The starting design is a nanobody of 120 residues directed at an ester cyclase from Pseudomonadota, whose sequence here may be only one domain.

Target sequence: MENITLVKGFYEAFNIPSKPMLDRVLADDWVDIPLASGQGPGRDGMKAALDGFLASFPDFHVKNEDFIANGDKVVVRSTITATQHGVFAGVPATGKALKITAIDIHKICNGRVLETWHVEDWLSALFQIGAMPPKL

Starting binder: ELQLVESGGGLVQAGGSLTVSCAASGRTDSINAMGWSRQAPGKERELVAGINDFGFTKYADTVKGRFTISRDNAKNTLYLQMNSLKPEDTAMYYCAALVLGNMFSAKIYWGQGTQVTVSG

The two are predicted to dock like this:
């Protein structure tokens, strides 16, 4: 499966990590859907986001559990694991681990990922790390 | 700027029920999840219930089966229905909203709190 092999490169870019791999996998005009508030558009936005995320979660890892390919789309169910060693959501480092499910839908065009629709179970993550402000 | 205002707290007898509400205003379109935390006197704040954009809910073990979180998206209002209340549920109840800027710039907004006191 050429499309599945391509999409695996997206997750390897996070796991290694490797910003050049994002350039090989993502189209120049790639769109992240949703685009998080404060995330810049396209590949450059994702590269900057990756730096920030790894500062808080240096052991971040995405394990791909299922791939479903049909036509120009690949759906991936993944498990995200990380340990909070930096500030996240205004919450100081807790040292606690998180393990959450993510689902991504990638649309491939001309051998590159053009669009990624995604959801992650951040609600569970907040419960797992006990997201409490340091004070009111 | 996102603002959260809680209401509906009060005094209730053990075994009773109470609903607290949280009105969200301002930049509500950026909210990823909402929830309730509580802080009893001399204790640390704890997350008790949460709900995400898709309606999936989570509860602390101490309140499961007794508390129900819900959200009215049209009114931007979060609710916590509290049944079978115990004196241990006495706390200041705070509304919270998670706003994700990106995976790396998330922020939690808090309301001022509403007091729930369970007597008996």

All structures and changes in binding come from computation, not experiment. Numbering runs sequentially along each chain, without an antibody scheme.

The binder's CDR3 loop lays Met103 and Phe104 against a hydrophobic region that includes target Leu50, Phe53 and Trp122. CDR2 meets the target helix bearing Leu123 and Phe127, and framework residues reach the target's tail around Pro133. Each candidate is made from, and compared with, the best design so far, called the incumbent. Mutations are always in the binder.

Problem: Phe56 in CDR2 grazes target Leu123, while Ala106 in CDR3 rests against target Phe88 and Ala89. What do Phe56Lys and Ala106Leu do?

Solution: The modelled interaction gets stronger, and both mutations are carried forward. Lys56 makes no consistent contact, but Leu106 keeps alanine's partners and adds target Trp122 and Leu126. Leucine may fill this hydrophobic space better, although the pose shifts and neither mutation is tested alone.

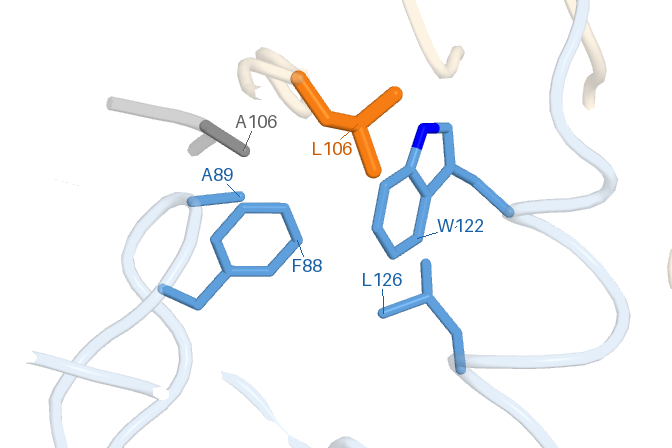
Ala106Leu, with the old side chain gray, the new one orange, and target Phe88, Ala89, Trp122 and Leu126 blue. The close-ups each come from a single predicted structure, whose polar contacts are dashed; the description keeps to bonds found in a majority of the models.

Problem: In CDR3, Leu100 touches target Pro34 and Trp122, and the Gly101 backbone hydrogen-bonds to target His118. How does a candidate with Leu100Gly and Gly101Gln fare?

Solution: Predicted affinity decreases, so the incumbent stays. In a shifted pose, Gly100 has no lasting partner, and Gln101 meets target Pro34 without the hydrogen bond. Either loss could contribute.

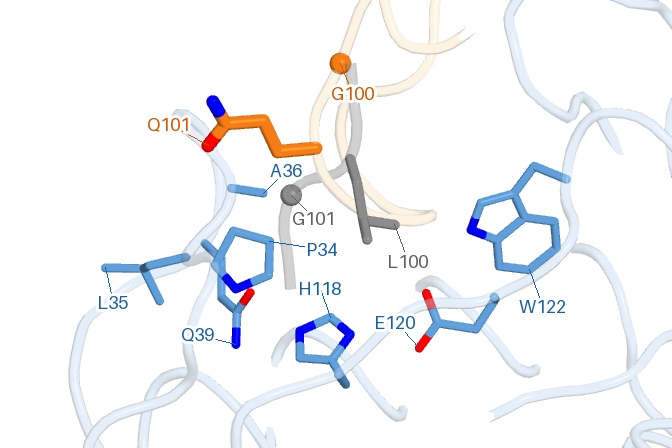
Leu100Gly and Gly101Gln with target Pro34, His118 and Trp122.

Problem: Asn32 in CDR1 only brushes target Val119 and Glu120. What follows from Asn32Gln?

Solution: Predicted affinity is about the same, and the mutation is not kept. The longer glutamine lies against target Val119 and hydrogen-bonds to the backbone of target Glu120. The cost of ordering and desolvating it may cancel those gains.

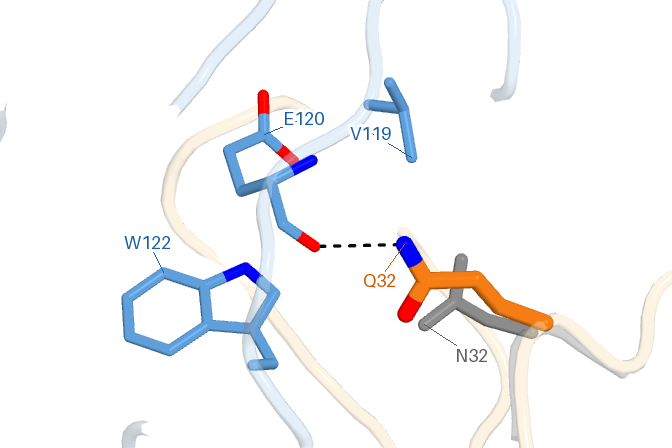
Asn32Gln with target Val119, Glu120 and Trp122.

Problem: In CDR3, Met103 now sits among target Phe10, Phe14, Met46 and His118, and Ser105 hydrogen-bonds to target Gln39. What is the effect of Met103Arg with Ser105Thr?

Solution: The pair is expected to enhance affinity and joins the incumbent. Arg103 keeps the aromatic neighbours and forms salt bridges with target Asp104 and Glu120. Thr105 retains the hydrogen bond and fits more closely against target Gln39. A pocket with aromatic walls and acidic groups plausibly suits a long, positive side chain, though threonine may share the credit.

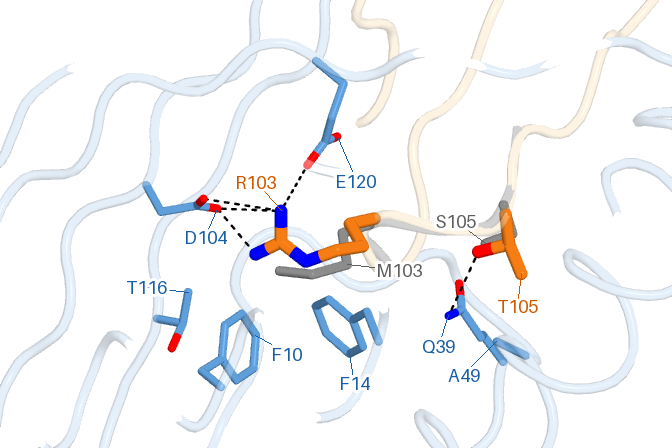
Met103Arg and Ser105Thr with target Phe10, Phe14, Gln39, Asp104 and Glu120.

Problem: Asn32 still skims target Val119 and Glu120. What does Asn32Gln do in this incumbent?

Solution: The modelled interaction is essentially unchanged, and asparagine stays. Gln32 now only grazes target Pro34, which suggests that its earlier hydrogen bond is not a dependable feature.

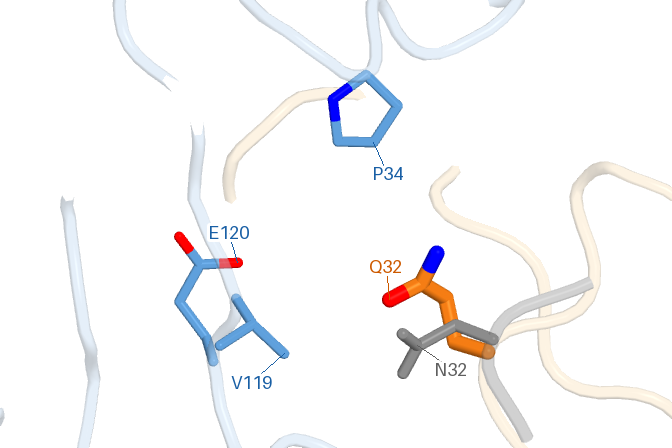
Asn32Gln with target Pro34, Val119 and Glu120.

Problem: Leu100 lies against target Pro34, Val119 and Trp122. What happens with Leu100Gly alone?

Solution: Predicted affinity is far lower, and leucine is retained. Gly100 manages just a faint contact with target Ala36, and binder Asn102 loses its backbone hydrogen bond to target Gln39. Removing the side chain probably both uncovers hydrophobic surface and loosens CDR3.

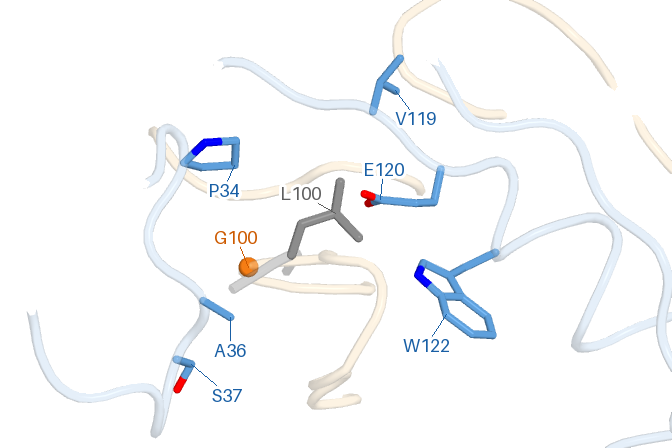
Leu100Gly with target Pro34, Ala36, Val119 and Trp122.

Problem: Ala33 in CDR1 touches target Leu123. How does Ala33Val compare?

Solution: Predicted affinity increases, making this candidate the incumbent. Val33 reaches both Leu123 and Leu126 on the target helix, and binder Asn52 and Lys56 also settle against that Leu123. Two extra methyl groups seem to improve the fit to this nonpolar face.

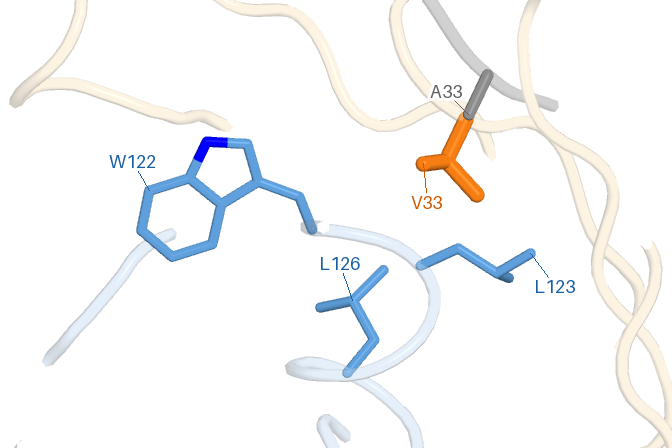
Ala33Val with target Trp122, Leu123 and Leu126.

Problem: Asn32 now brushes target Trp122, while Thr105 hydrogen-bonds to target Gln39 and contacts target Ala49. What comes of Asn32Gln with Thr105Ser?

Solution: The modelled interaction gets weaker, and neither mutation is kept. Gln32 leans on target Trp122, but Ser105 loses both partners and scarcely reaches target Phe88. Since Asn32Gln is neutral in earlier incumbents, the likelier cause is losing threonine's methyl group, which may help orient the hydroxyl.

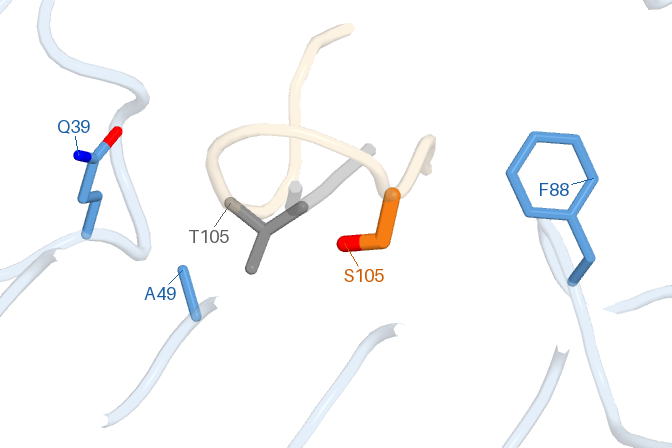
Thr105Ser with target Gln39, Ala49 and Phe88.

Problem: Asp29 in CDR1 has no regular partner. Arg103 contacts target Phe10, Met46 and His118, and its salt bridges now go to target Asp32 and Asp104. What do Asp29Phe and Arg103Gln bring?

Solution: They are expected to reduce affinity greatly and are dropped. Phe29 hardly meets target Ser37, and Gln103 keeps only a light touch on target His118. Neutral glutamine cannot form the salt bridges, a likely cause, though the mutations are not separated.

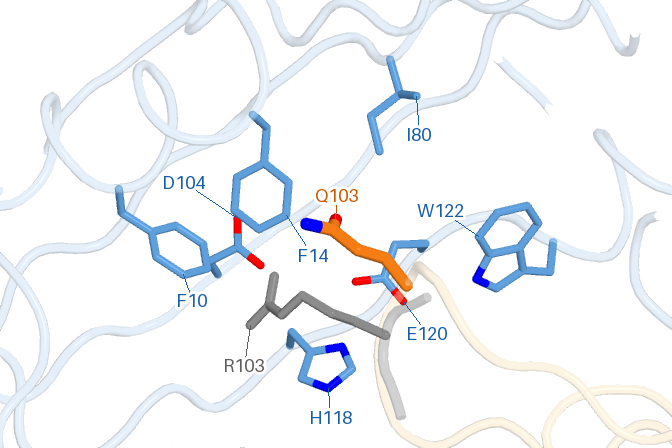
Arg103Gln with target Phe10, Asp104, His118 and Glu120.

Problem: Leu98 in CDR3 rests on target Trp122 and Leu126, and Thr105 engages target Gln39 and Ala49. How do Leu98Ile and Thr105Ile perform?

Solution: Predicted affinity decreases sharply, and the incumbent stands. Ile98 keeps only target Leu126. Ile105 still touches target Ala49 but has no hydroxyl for target Gln39. Binder Gly101 also loses its backbone hydrogen bond to target Ala36, so several disturbances may add up.

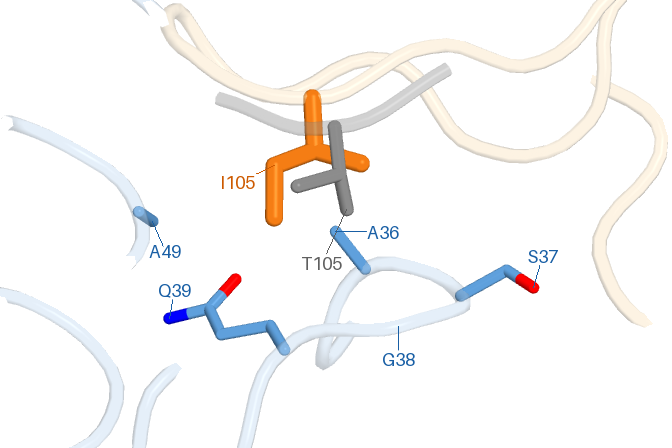
Thr105Ile with target Ala36, Gln39 and Ala49.

Problem: Gly50 in CDR2 lies just within reach of target Leu123 and Phe127. Phe104 nestles among target Phe14, Met46, Ala49, Leu50, Phe53 and Phe60. What results from Gly50Tyr with Phe104Met?

Solution: Predicted affinity is much lower, and the candidate is set aside. It cannot be placed reliably on the target, so contacts offer no explanation. Tyrosine might crowd the target helix, or methionine might fill the pocket less well.

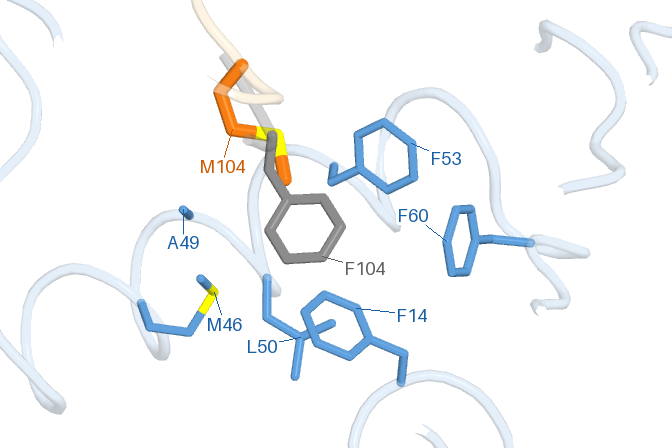
Phe104Met with target Phe14, Met46, Phe53 and Phe60.

Problem: Tyr59 in CDR2 grazes target Phe127, and Phe104 occupies the same hydrophobic pocket. What about Tyr59Trp with Phe104Ile?

Solution: This pair weakens the modelled interaction and is not adopted. Trp59 remains marginal. Ile104 holds most of the pocket but misses target Phe60, and binder Thr105 loses its contacts. Isoleucine's shorter, branched shape may seat the loop differently, but its role is not isolated.

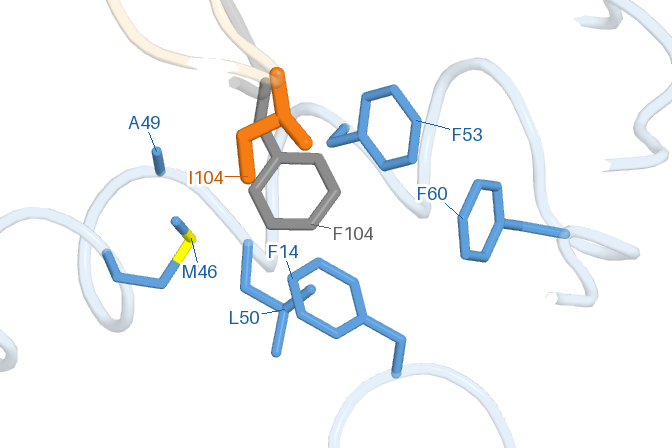
Phe104Ile with target Phe14, Leu50, Phe53 and Phe60.

Problem: Arg103 pairs with target Asp32 and Asp104, while Lys107 in CDR3 lightly touches target Ala89. What is the outcome of Arg103Val with Lys107Leu?

Solution: The modelled interaction gets far weaker, leaving the incumbent in place. Val103 contacts only target Glu120, and Leu107 skims target Ser37. Short, uncharged valine probably leaves the acidic groups without a partner, though the lysine change may add to the loss.

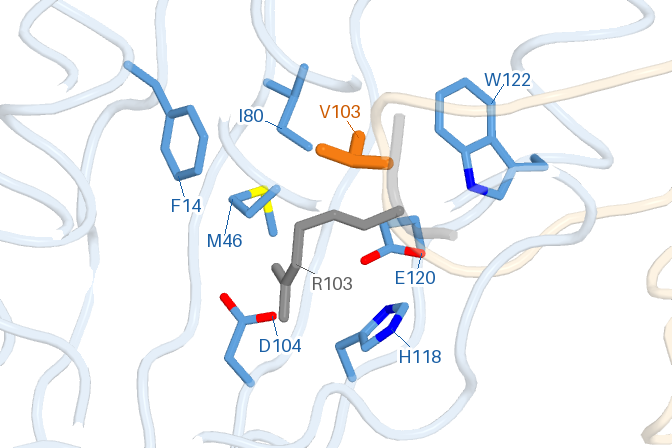
Arg103Val with target Asp104, His118 and Glu120.

Problem: Leu98 contacts target Trp122 and Leu126, and Phe104 reaches pocket residues including target Phe14 and Phe60. Where do Leu98Trp and Phe104Leu lead?

Solution: Predicted affinity holds roughly level, and the incumbent is retained. Trp98 touches only target Leu126, and Leu104 only target Ala49 and Phe53. Binder Thr105 loses its hydrogen bond, while binder Gly101 trades its backbone bond with target Ala36 for bonds with target Gly38 and Gln39. That rearrangement may compensate, but the contacts do not fully explain the result.

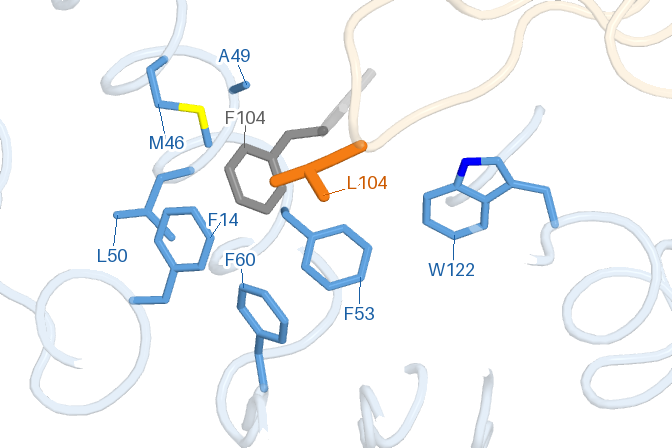
Phe104Leu with target Phe14, Ala49, Phe53 and Phe60.

Problem: Gly50 faintly contacts target Leu123 and Phe127, and Arg103 bridges the two target aspartates. What happens with Gly50Trp and Arg103Ile?

Solution: A large decrease in affinity is predicted, and both are discarded. No trustworthy bound arrangement emerges. Bulk at position 50 and lost charge at 103 are both plausible causes, each echoing earlier candidates.

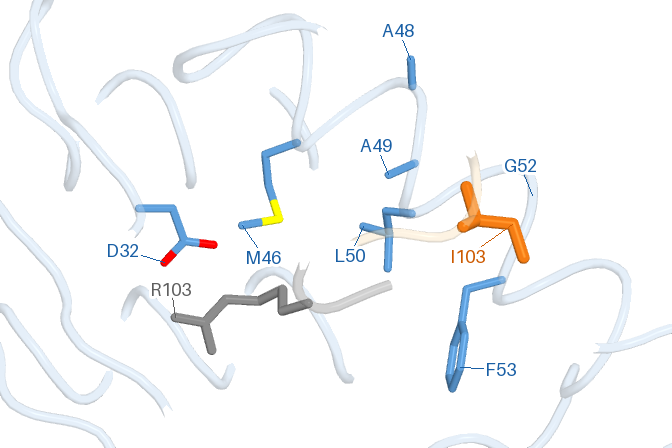
Arg103Ile, laid onto the incumbent's pose, with target Asp32, Met46 and Phe53.

Problem: Phe104 touches three target phenylalanines, along with target Met46, Ala49 and Leu50. What does Phe104Trp do alone?

Solution: It is expected to reduce affinity, so phenylalanine stays. Trp104 keeps the aromatic partners but exchanges the others for target Glu120 and Trp122. Binder Lys56 also loses a salt bridge with target Asp121. The larger ring apparently has to sit differently, disturbing contacts elsewhere.

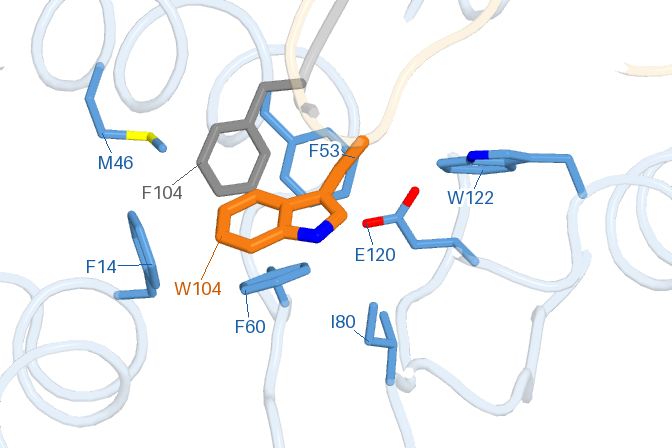
Phe104Trp with target Phe14, Phe53, Phe60, Glu120 and Trp122.

Problem: Gly50 borders target Leu123 and Phe127, and Leu98 meets target Trp122 and Leu126. How do Gly50Ala and Leu98Phe fare?

Solution: Predicted affinity is lower, and the incumbent remains. Ala50 sits against target Phe127, Phe98 keeps only target Leu126, and binder Arg103 leaves target Phe10. Added bulk may displace the binder from the helix. However, the neutral candidate containing Trp98 has similar losses, so contacts alone do not settle the cause.

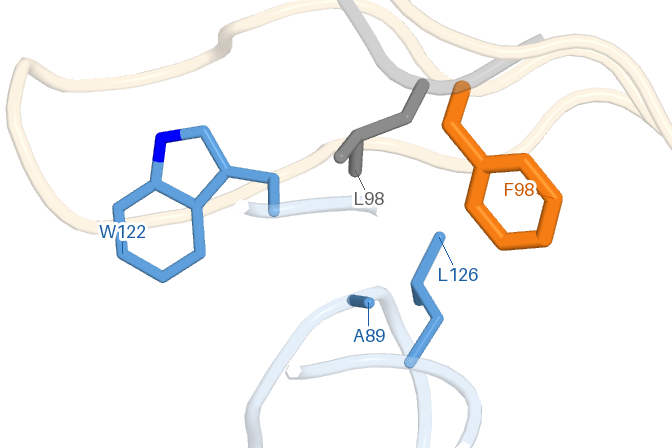
Leu98Phe with target Ala89, Trp122 and Leu126.

Problem: Lys58 in CDR2 lies along target Leu123, Ser124 and Phe127, and Gly101 shares a backbone hydrogen bond with target Ala36. What follows from Lys58His with Gly101Leu?

Solution: The modelled interaction becomes much weaker, and neither is kept. His58 loses target Ser124, the Leu101 backbone bonds to target Gly38 and Gln39 instead, and binder Phe104 leaves target Met46 and Leu50. A side chain at 101 may reshape the loop, consistent with the Gln101 candidate, though both carry a second mutation.

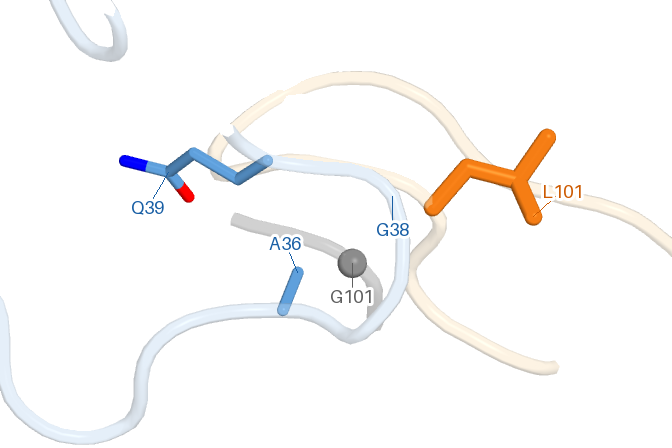
Gly101Leu with target Ala36, Gly38 and Gln39.

The best design overall carries Ala33Val, Phe56Lys, Met103Arg, Ser105Thr and Ala106Leu. Its predicted affinity is far higher than the starting design's, and its interface is modelled with confidence.

Final binder: ELQLVESGGGLVQAGGSLTVSCAASGRTDSINVMGWSRQAPGKERELVAGINDFGKTKYADTVKGRFTISRDNAKNTLYLQMNSLKPEDTAMYYCAALVLGNRFTLKIYWGQGTQVTVSG

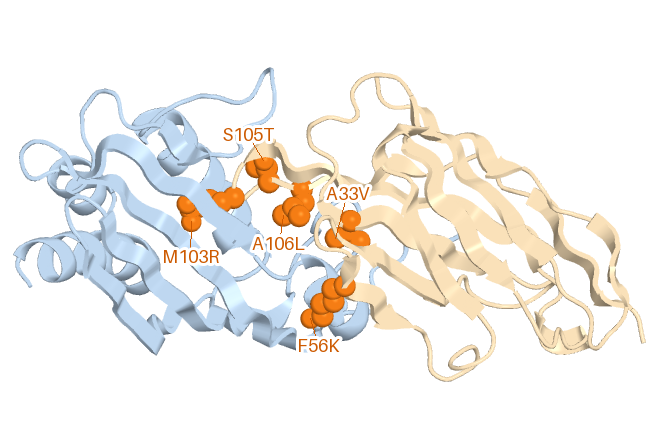
The whole final complex, with the target pale blue, the binder pale orange, and side chains that differ from the start as orange spheres.

The predictions favor a binder anchored by CDR3. They prefer long, positive arginine at 103 to reach target Asp32 and Asp104, and phenylalanine at 104 for the hydrophobic pocket, although leucine is tolerated there alongside binder Trp98. Threonine at 105 offers a hydroxyl to target Gln39, while leucines at 98 and 106 cover the surface around target Trp122. Leucine at 100 is also worth keeping, even though it is not among the final design's main contacts.

Along the target helix, the predictions favor modest hydrophobic bulk at binder position 33, where valine meets target Leu123 and Leu126. Binder Lys56 and Lys58 also lie along this helix, the former pairing with target Asp121.

They argue most directly against glycine at 100 and tryptophan at 104, and show no benefit from glutamine at 32. On the less certain evidence of paired mutations, they also disfavor removing the charge at 103, replacing threonine at 105, and adding side chains to the binder's glycines at 50 and 101.